The target was a cupin from Sporolactobacillus.

Target sequence: MQLLTCETHSALKERLYHDEYQTVMHLSLKKGQSIPEHHGGDAAVTVIPVRGAIVFTASGQSEHLVPGKLVHLNAQELHSLSAEEDSDVVLVKSAAGPVGGC

Starting minibinder sequence: SKNFYLVLSYDDYKGKYVVAVYDSNYKEVMRQYFDTEKQRDAYAEEQKELLKEVGTLISEDGNVFVYRQKAEEDEDVAKDVLQPI

The predicted pose of the binder on its target:
């Protein structure tokens, strides 16, 4: 068991955990900060707000993400986000499994 | 040997400037859009600094930059470094 802690930081992102199955990232955004439309390759992504509020946009749809809501993104799905408040967000990036056997 | 390909371009359909990184199988590791060439070029310089952490520049031709991945680097960790978030 490994305890991971989301402490607000000045940099945009910090990697909290990594292994062959997943990467856990912690984003800290200031109110008004935004990330332009992009994708992050072959991993599926779960987006989990921990504090604050962000507007999350994908596939032409926007959602207000506050603690208690989360977003699932397919691999290579384009998205953008902006912080309505100072926010902390956890990303879980799920690696593709081994070919076969599953 | 595995490579990363940094490509700077313009997407005529979106009307936006692009930074993209591809792996040795030519799959997009990341892609990010920018409203201006200045914003894209500034991001590209940041991306080159990240690419130097995970690879070595071996070729540069116009807006295409080829980095040989360092042998000791885990490719999945390198991809996490190169992605916007």
């Amino acid at each position: 068991m490994q305890l991971l802690t989301c402490e607000t930081h000045s940099a945009l992102k910090e990697r909290l955990y990594h292994d062959e199955y997943q990467t856990v990232m912690h984003l800290s955004l200031k109110k008004g900060q935004s990330i332009p439309e992009h994708h992050g390759g072959d991993a599926a992504v779960t987006v989990i707000p921990v504090r604050g509020a962000i507007v999350f946009t994908a596939s032409g749809q926007s959602e207000h993400l506050v603690p208690g809501k989360l977003v699932h993104l397919n691999a290579q799905e384009l998205h953008s986000l902006s912080a309505e408040e100072d926010s902390d967000v956890v990303l879980v990036k799920s690696a593709a499994g081994p070919v076969g056997g599953c | 040997s595995k490579n990363f390909y940094l490509v700077l371009s313009y997407d005529d359909y979106k009307g936006k400037y692009v930074v993209a990184v591809y792996d040795s199988n030519y799959k997009e590791v990341m892609r990010q859009y920018f409203d201006t060439e200045k914003q894209r070029d500034a991001y590209a310089e940041e991306q080159k600094e990240l690419l130097k952490e995970v690879g070595t520049l071996i070729s540069e031709d116009g807006n295409v930059f080829v980095y040989r991945q360092k042998a000791e680097e885990d490719e999945d960790v390198a991809k996490d470094v190169l992605q916007p978030i």

All structures and effects on binding described here were computed, and none was measured by experiment.

With Q83Y in place in the binder, predicted binding fell. Gln83, in the C-terminal loop, had rested against target Gly40 and hydrogen-bonded to its backbone and to target Lys93, while its own backbone bonded to target Lys13. The tyrosine candidate could not be placed reliably on the target. A rigid ring was probably a poor replacement for a slender amide at this polar spot, and the starting sequence remained the working design.

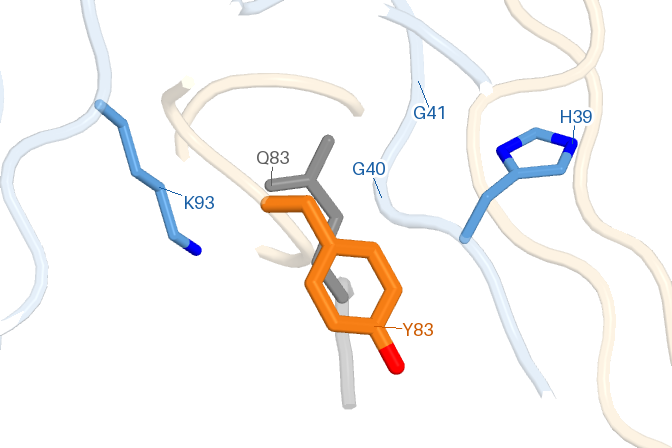
Q83Y laid onto the earlier pose, with the old side chain gray, the new one orange, and target His39, Gly40, Gly41 and Lys93 blue. Throughout, dashed lines are the polar contacts of just the one model drawn; some don't hold up in repeat predictions, and the text doesn't count them.

The substitution V81I, in the binder's second helix, had an unfavorable computed effect on binding. Val81 had only grazed target Lys13 and Arg15. Isoleucine added a single carbon, yet the candidate had no dependable binding geometry, so the contacts left the loss unexplained. Valine was kept.

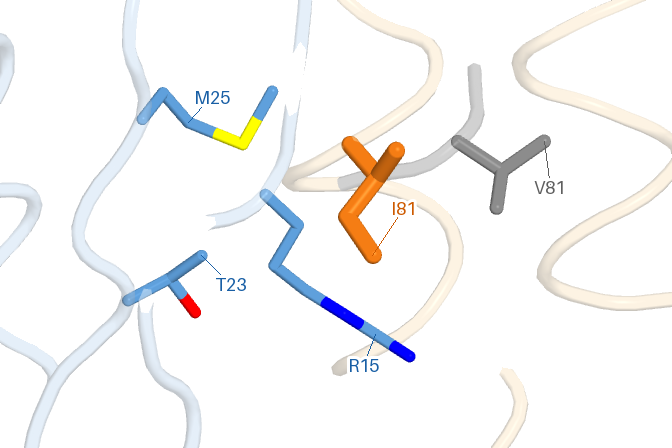
V81I beside target Arg15, Thr23 and Met25.

For D76T, also in the second helix, the predicted binding outlook was neutral. Asp76 had scarcely reached target His18, whereas threonine, with its methyl group, lay against it. The closer contact brought no evident benefit, and the substitution was not carried forward.

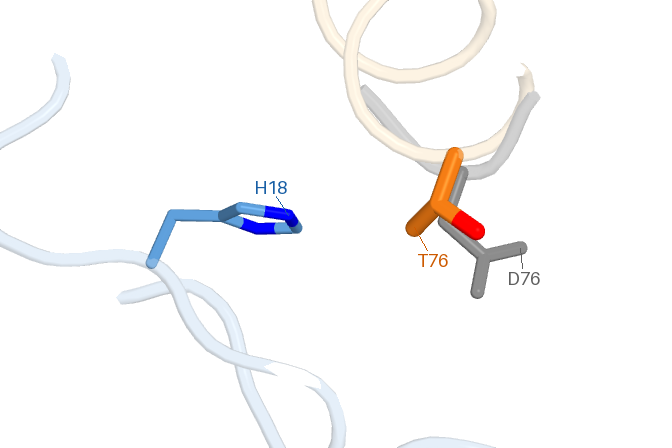
D76T beside target His18.

The P84F candidate was predicted to be less able to bind the target. Pro84, in the binder's terminal loop, had leaned on target His38, and with phenylalanine the placement of the binder became uncertain. Either the larger ring or the loss of proline's backbone restraint could have been responsible. The working design stayed as it was.

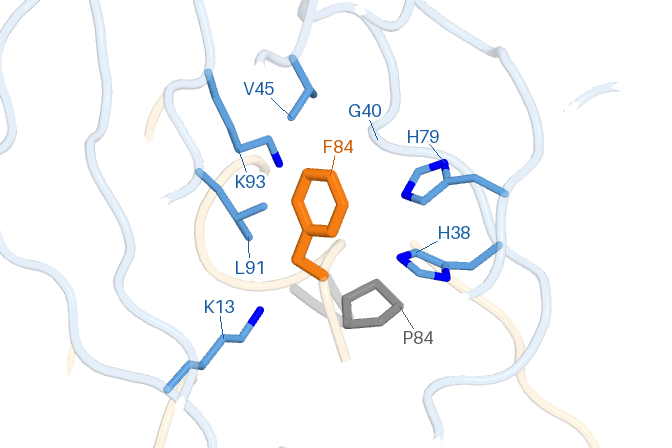
P84F among target residues including His38, Gly40, Leu91 and Lys93.

With R31Y in the binder's third strand, modelled binding declined. Arg31 had lain against target His39 and shared a backbone-to-backbone hydrogen bond with it. Tyrosine could in principle have kept that bond, but no reliable complex emerged, perhaps because its ring fitted less readily than arginine's flexible chain. Arginine was retained.

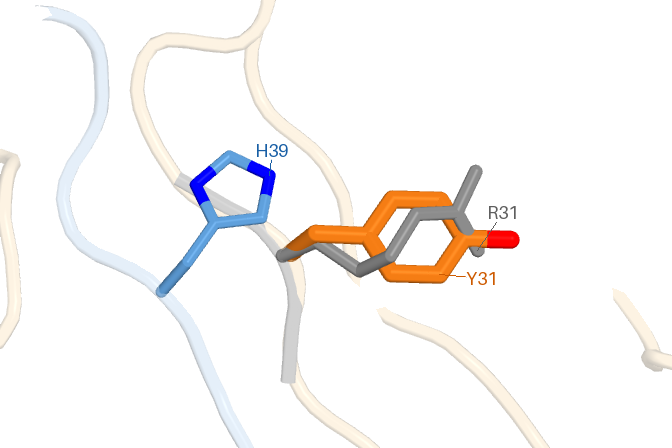
R31Y laid onto the earlier pose, beside target His39.

The computed effect of E49M, in the binder's first helix, was favorable for binding. Glu49 had made no lasting contact, whereas methionine settled against target Leu12, a nonpolar partner suited to its flexible, uncharged chain. The binder also shifted. Its Gln32 gained a hydrogen bond to the backbone of target His39, its Tyr43 met target His38, and its Glu46 bonded to target Gln33. In exchange, binder Lys14 lost a salt bridge to target Glu37, and binder Glu28 parted from target His39. The gain may have reflected both the hydrophobic contact and the new seating. This candidate became the working design.

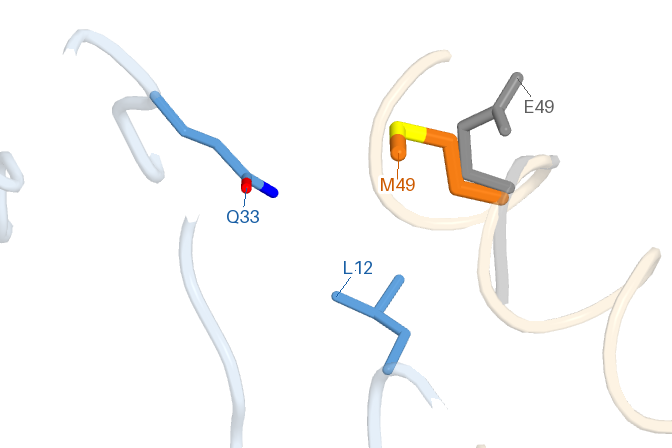
E49M near target Leu12 and Gln33, with the old binder laid onto the new pose.

For I85Y, at the binder's C-terminus, the predicted outlook was strongly negative. Ile85 had nestled among target Leu27, Ile35 and Leu91, with its backbone hydrogen-bonded to target His79. The tyrosine candidate yielded no trustworthy arrangement and was set aside. A pocket lined with aliphatic groups probably suited a compact hydrocarbon better than a long ring tipped with a hydroxyl.

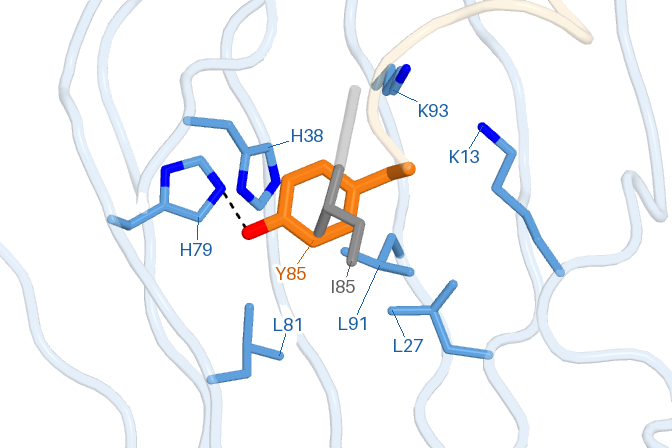
I85Y among target residues including Leu27, His38, His79, Leu81 and Leu91.

The E53Q candidate was expected to be better able to bind. In the binder's first helix, Glu53 had touched target Ala11 and Leu12 and hydrogen-bonded to the backbone of Leu12 and Lys13. Glutamine kept the bonds without the packing. A neutral amide can both donate and accept hydrogen bonds, which may have suited that backbone in this setting, although the contacts did not establish a cause. E53Q joined E49M in the working design.

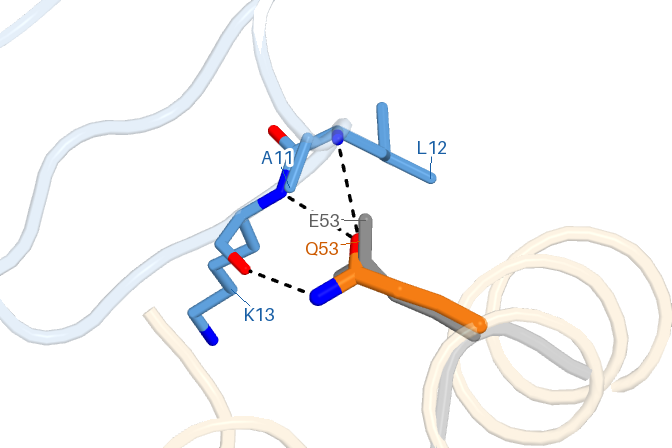
E53Q beside target Ala11, Leu12 and Lys13.

With Q83V in the terminal loop, predicted binding weakened. The backbone hydrogen bond to target Lys13 survived, but binder Ile85 lost its contact with target Ile35. Valine, branched close to the backbone, may have altered how the end of the chain entered its pocket. Gln83 was kept, having outperformed both an aromatic and a small aliphatic replacement.

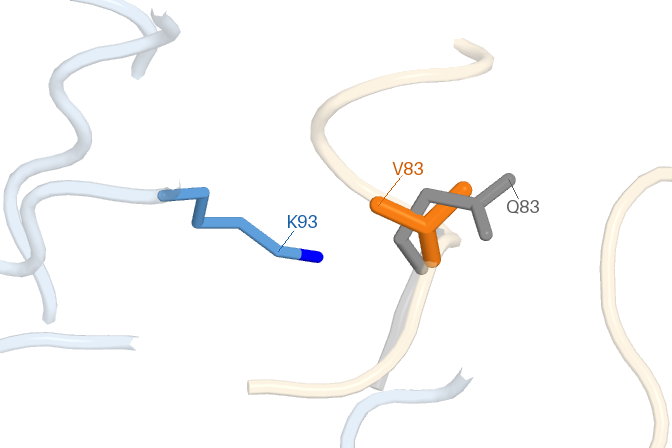
Q83V near target Lys93.

V81E had a strongly unfavorable effect on computed binding. In the working design, Val81 lay against target Lys13 and bonded to it through the backbone. Glutamate preserved that bond and formed a salt bridge with target Arg15, but gave up the packing. The binder moved as well: its Lys14 and Glu28 recovered their original contacts, its Gln32 lost the bond to target His39, and its Tyr43 left target Pro36 and His38. The new charge pair apparently could not offset these losses, and valine stayed.

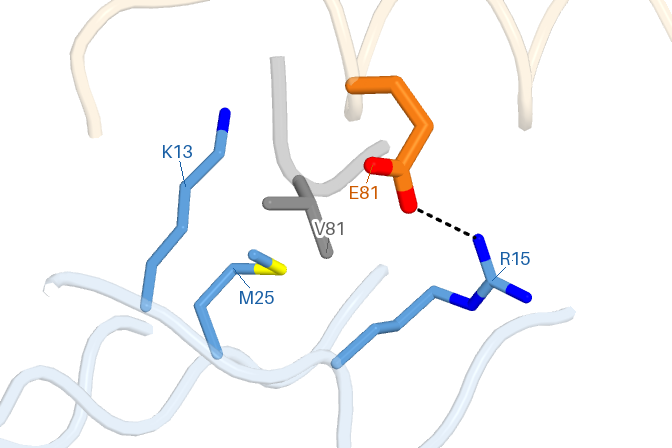
V81E beside target Lys13, Arg15 and Met25.

The modelled binding outlook for A42V, in the first helix, was neutral. Binder Ala42 had only brushed target Pro36, and valine made fuller contact with the proline ring. Extra nonpolar surface seemed to count for little here, so the working design kept alanine.

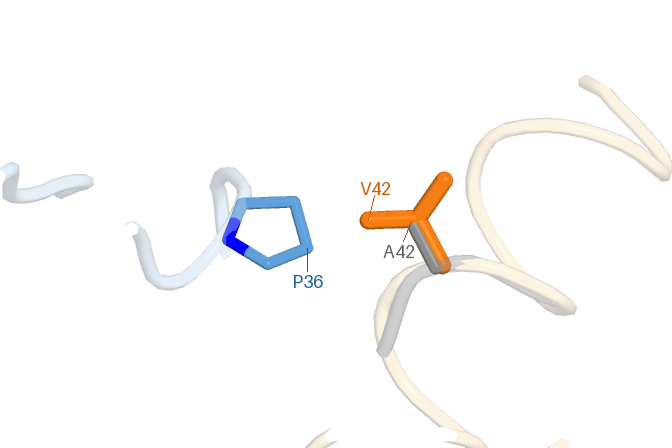
A42V beside target Pro36.

P84D was predicted to leave the binder far less able to bind. The backbone of Pro84 had hydrogen-bonded to target Lys93, and the aspartate candidate could not be positioned with any certainty. At this stage the terminal loop may have depended on proline's stiffness, or tolerated an added charge poorly. The substitution was dropped.

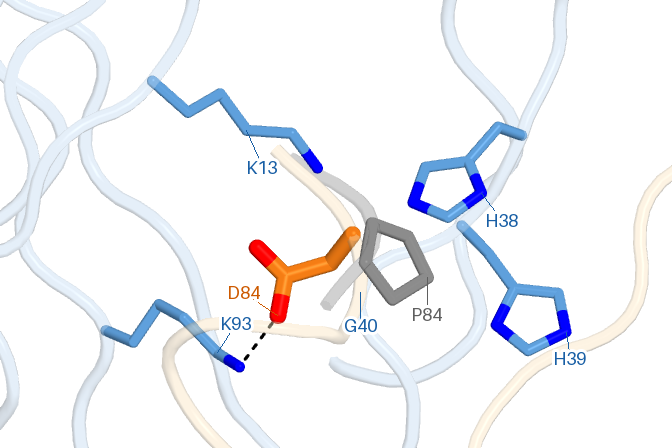
P84D among target Lys13, His38, His39, Gly40 and Lys93.

With E46W in the first helix, predicted binding rose sharply. Binder Glu46 had offered a hydrogen bond to target Gln33, whereas tryptophan spread across target Leu12, Leu27, Leu29 and Ile35. These strand residues formed a hydrophobic patch, and covering it with a broad indole ring was the likeliest source of the gain. Elsewhere, binder Gln32 moved its packing from target His38 to His39, and binder Pro84 and Ile85 gained contact with target Gly40 and Lys13, respectively. E46W was added to the working design.

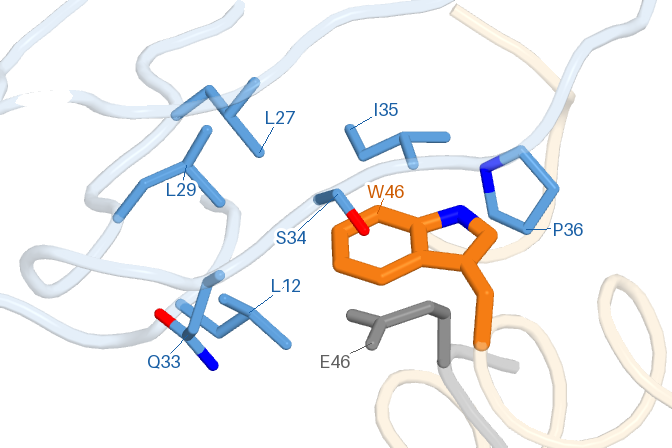
E46W with target residues including Leu12, Leu27, Leu29, Gln33 and Ile35.

The computed effect of V81Y on binding was strongly unfavorable. Tyrosine retained valine's contacts with target Lys13, added a hydrogen bond to that residue's backbone, and reached target Glu14. However, binder Leu50 came away from target Leu12, binder Gln53 lost its bond to the target Lys13 backbone, and binder Asp80 left target Met25. Accommodating the ring seemed to cost contacts along both helices, and the candidate was not kept.

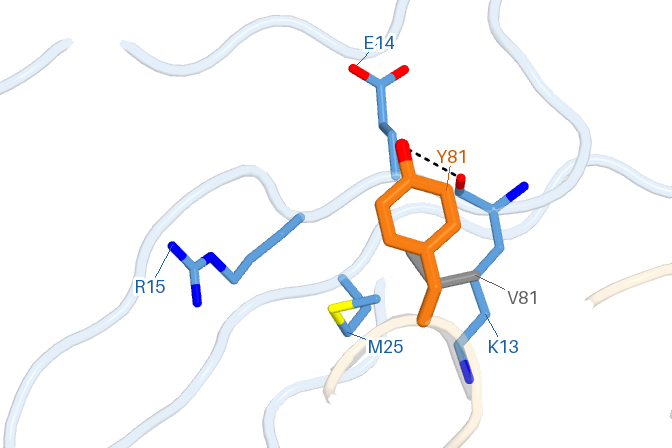
V81Y beside target Lys13, Glu14, Arg15 and Met25.

For A42M, the expected binding outlook was unchanged. Binder Ala42 by now rested on target Pro36, and methionine did the same without finding another partner for its longer chain. Alanine remained in the working design.

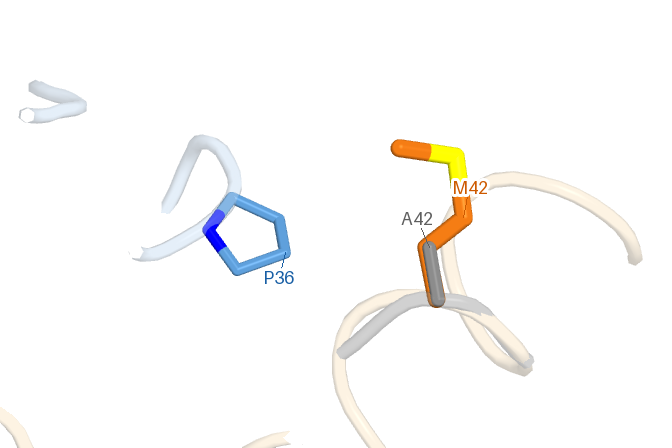
A42M beside target Pro36.

The A42G candidate was predicted to be about as able to bind as the working design. Removing the methyl group left only a faint contact with target Pro36. Together with the valine and methionine results, this suggested that the contact contributed little. Glycine was not adopted.

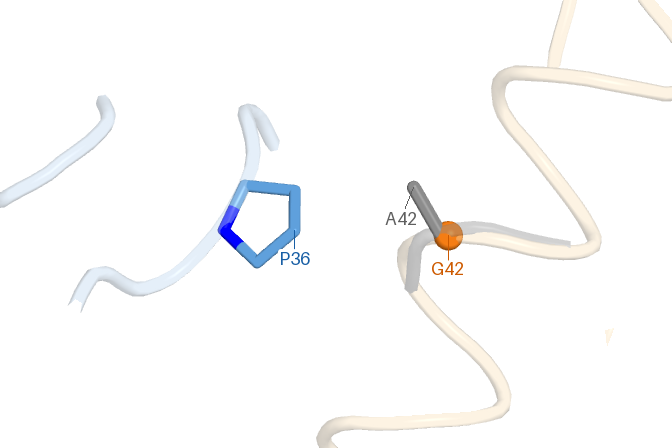
A42G beside target Pro36.

With Q53E restoring the binder's original glutamate, modelled binding stayed level. Gln53 had touched target Ala11 and bonded to the backbone of target Leu12 and Lys13. Glutamate kept the bond to Leu12 and leaned on that residue instead. The amide's earlier advantage was no longer apparent, possibly because Trp46 now secured the same helix. Glutamine was retained.

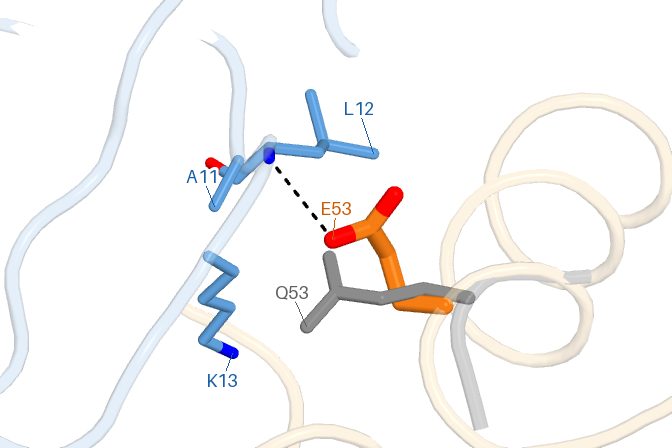
Q53E beside target Ala11, Leu12 and Lys13.

P84D, now made in the design containing Trp46, had a neutral computed effect on binding. Aspartate kept the backbone hydrogen bond to target Lys93 but lost proline's contacts with target His39 and Gly40. Binder Ile85 exchanged target Ile35 and His38 for Met25 and Val45, and binder Gln32 regained target His38. Since the same substitution had been very damaging before E46W, a better anchored first helix probably made the terminal loop more forgiving. Proline stayed.

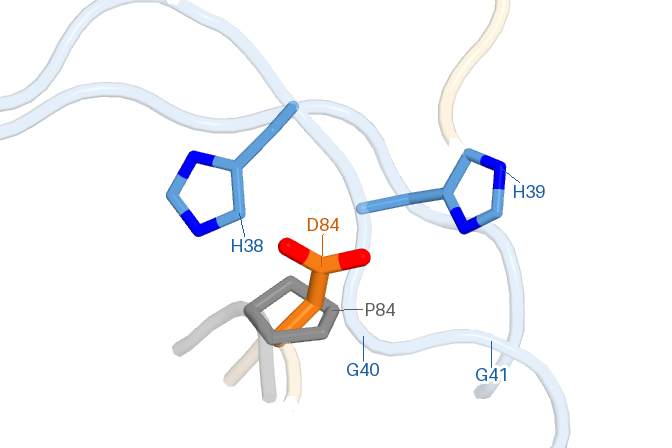
P84D among target His38, His39, Gly40 and Gly41.

The best design overall carried E46W, E49M and E53Q. Its predicted binding was far better than that of the starting sequence, and its interface was modelled with confidence.

Final minibinder sequence: SKNFYLVLSYDDYKGKYVVAVYDSNYKEVMRQYFDTEKQRDAYAEWQKMLLKQVGTLISEDGNVFVYRQKAEEDEDVAKDVLQPI

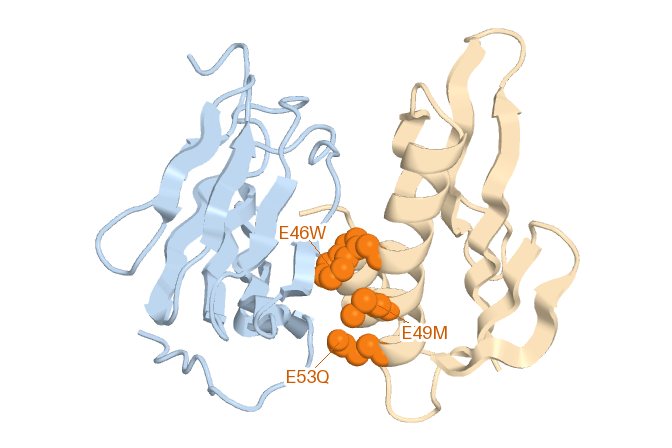
The final complex, with the target pale blue, the binder pale orange and the side chains changed by E46W, E49M and E53Q as orange spheres.

Above all, the predictions favored a binder whose first helix covered the target's hydrophobic patch, with a large aromatic side chain at position 46 over target Leu12, Leu27, Leu29 and Ile35, and nonpolar side chains at 49 and 50 against target Leu12. Binder position 53 suited a hydrogen-bonding partner for the target backbone, with glutamine preferred to glutamate only before Trp46 was present. Binder Gln32 and Tyr43 met the target loop from Pro36 to His39, and binder Val77 and Asp80 met target Arg15, the aspartate through a salt bridge, although none of these was varied.

Toward the binder's C-terminus, the predictions favored a compact valine at 81 against target Lys13, glutamine at 83, proline as the safer choice at 84, and an aliphatic isoleucine at 85 among target Ile35, Leu81 and Leu91. They were indifferent to the substitutions tried at binder positions 42 and 76. They disfavored the aromatic replacements at 31, 81, 83, 84 and 85, as well as isoleucine or glutamate at 81 and valine at 83. At position 81 in particular, a new salt bridge or hydrogen bond was a poor trade when it came with the loss of contacts along the first helix.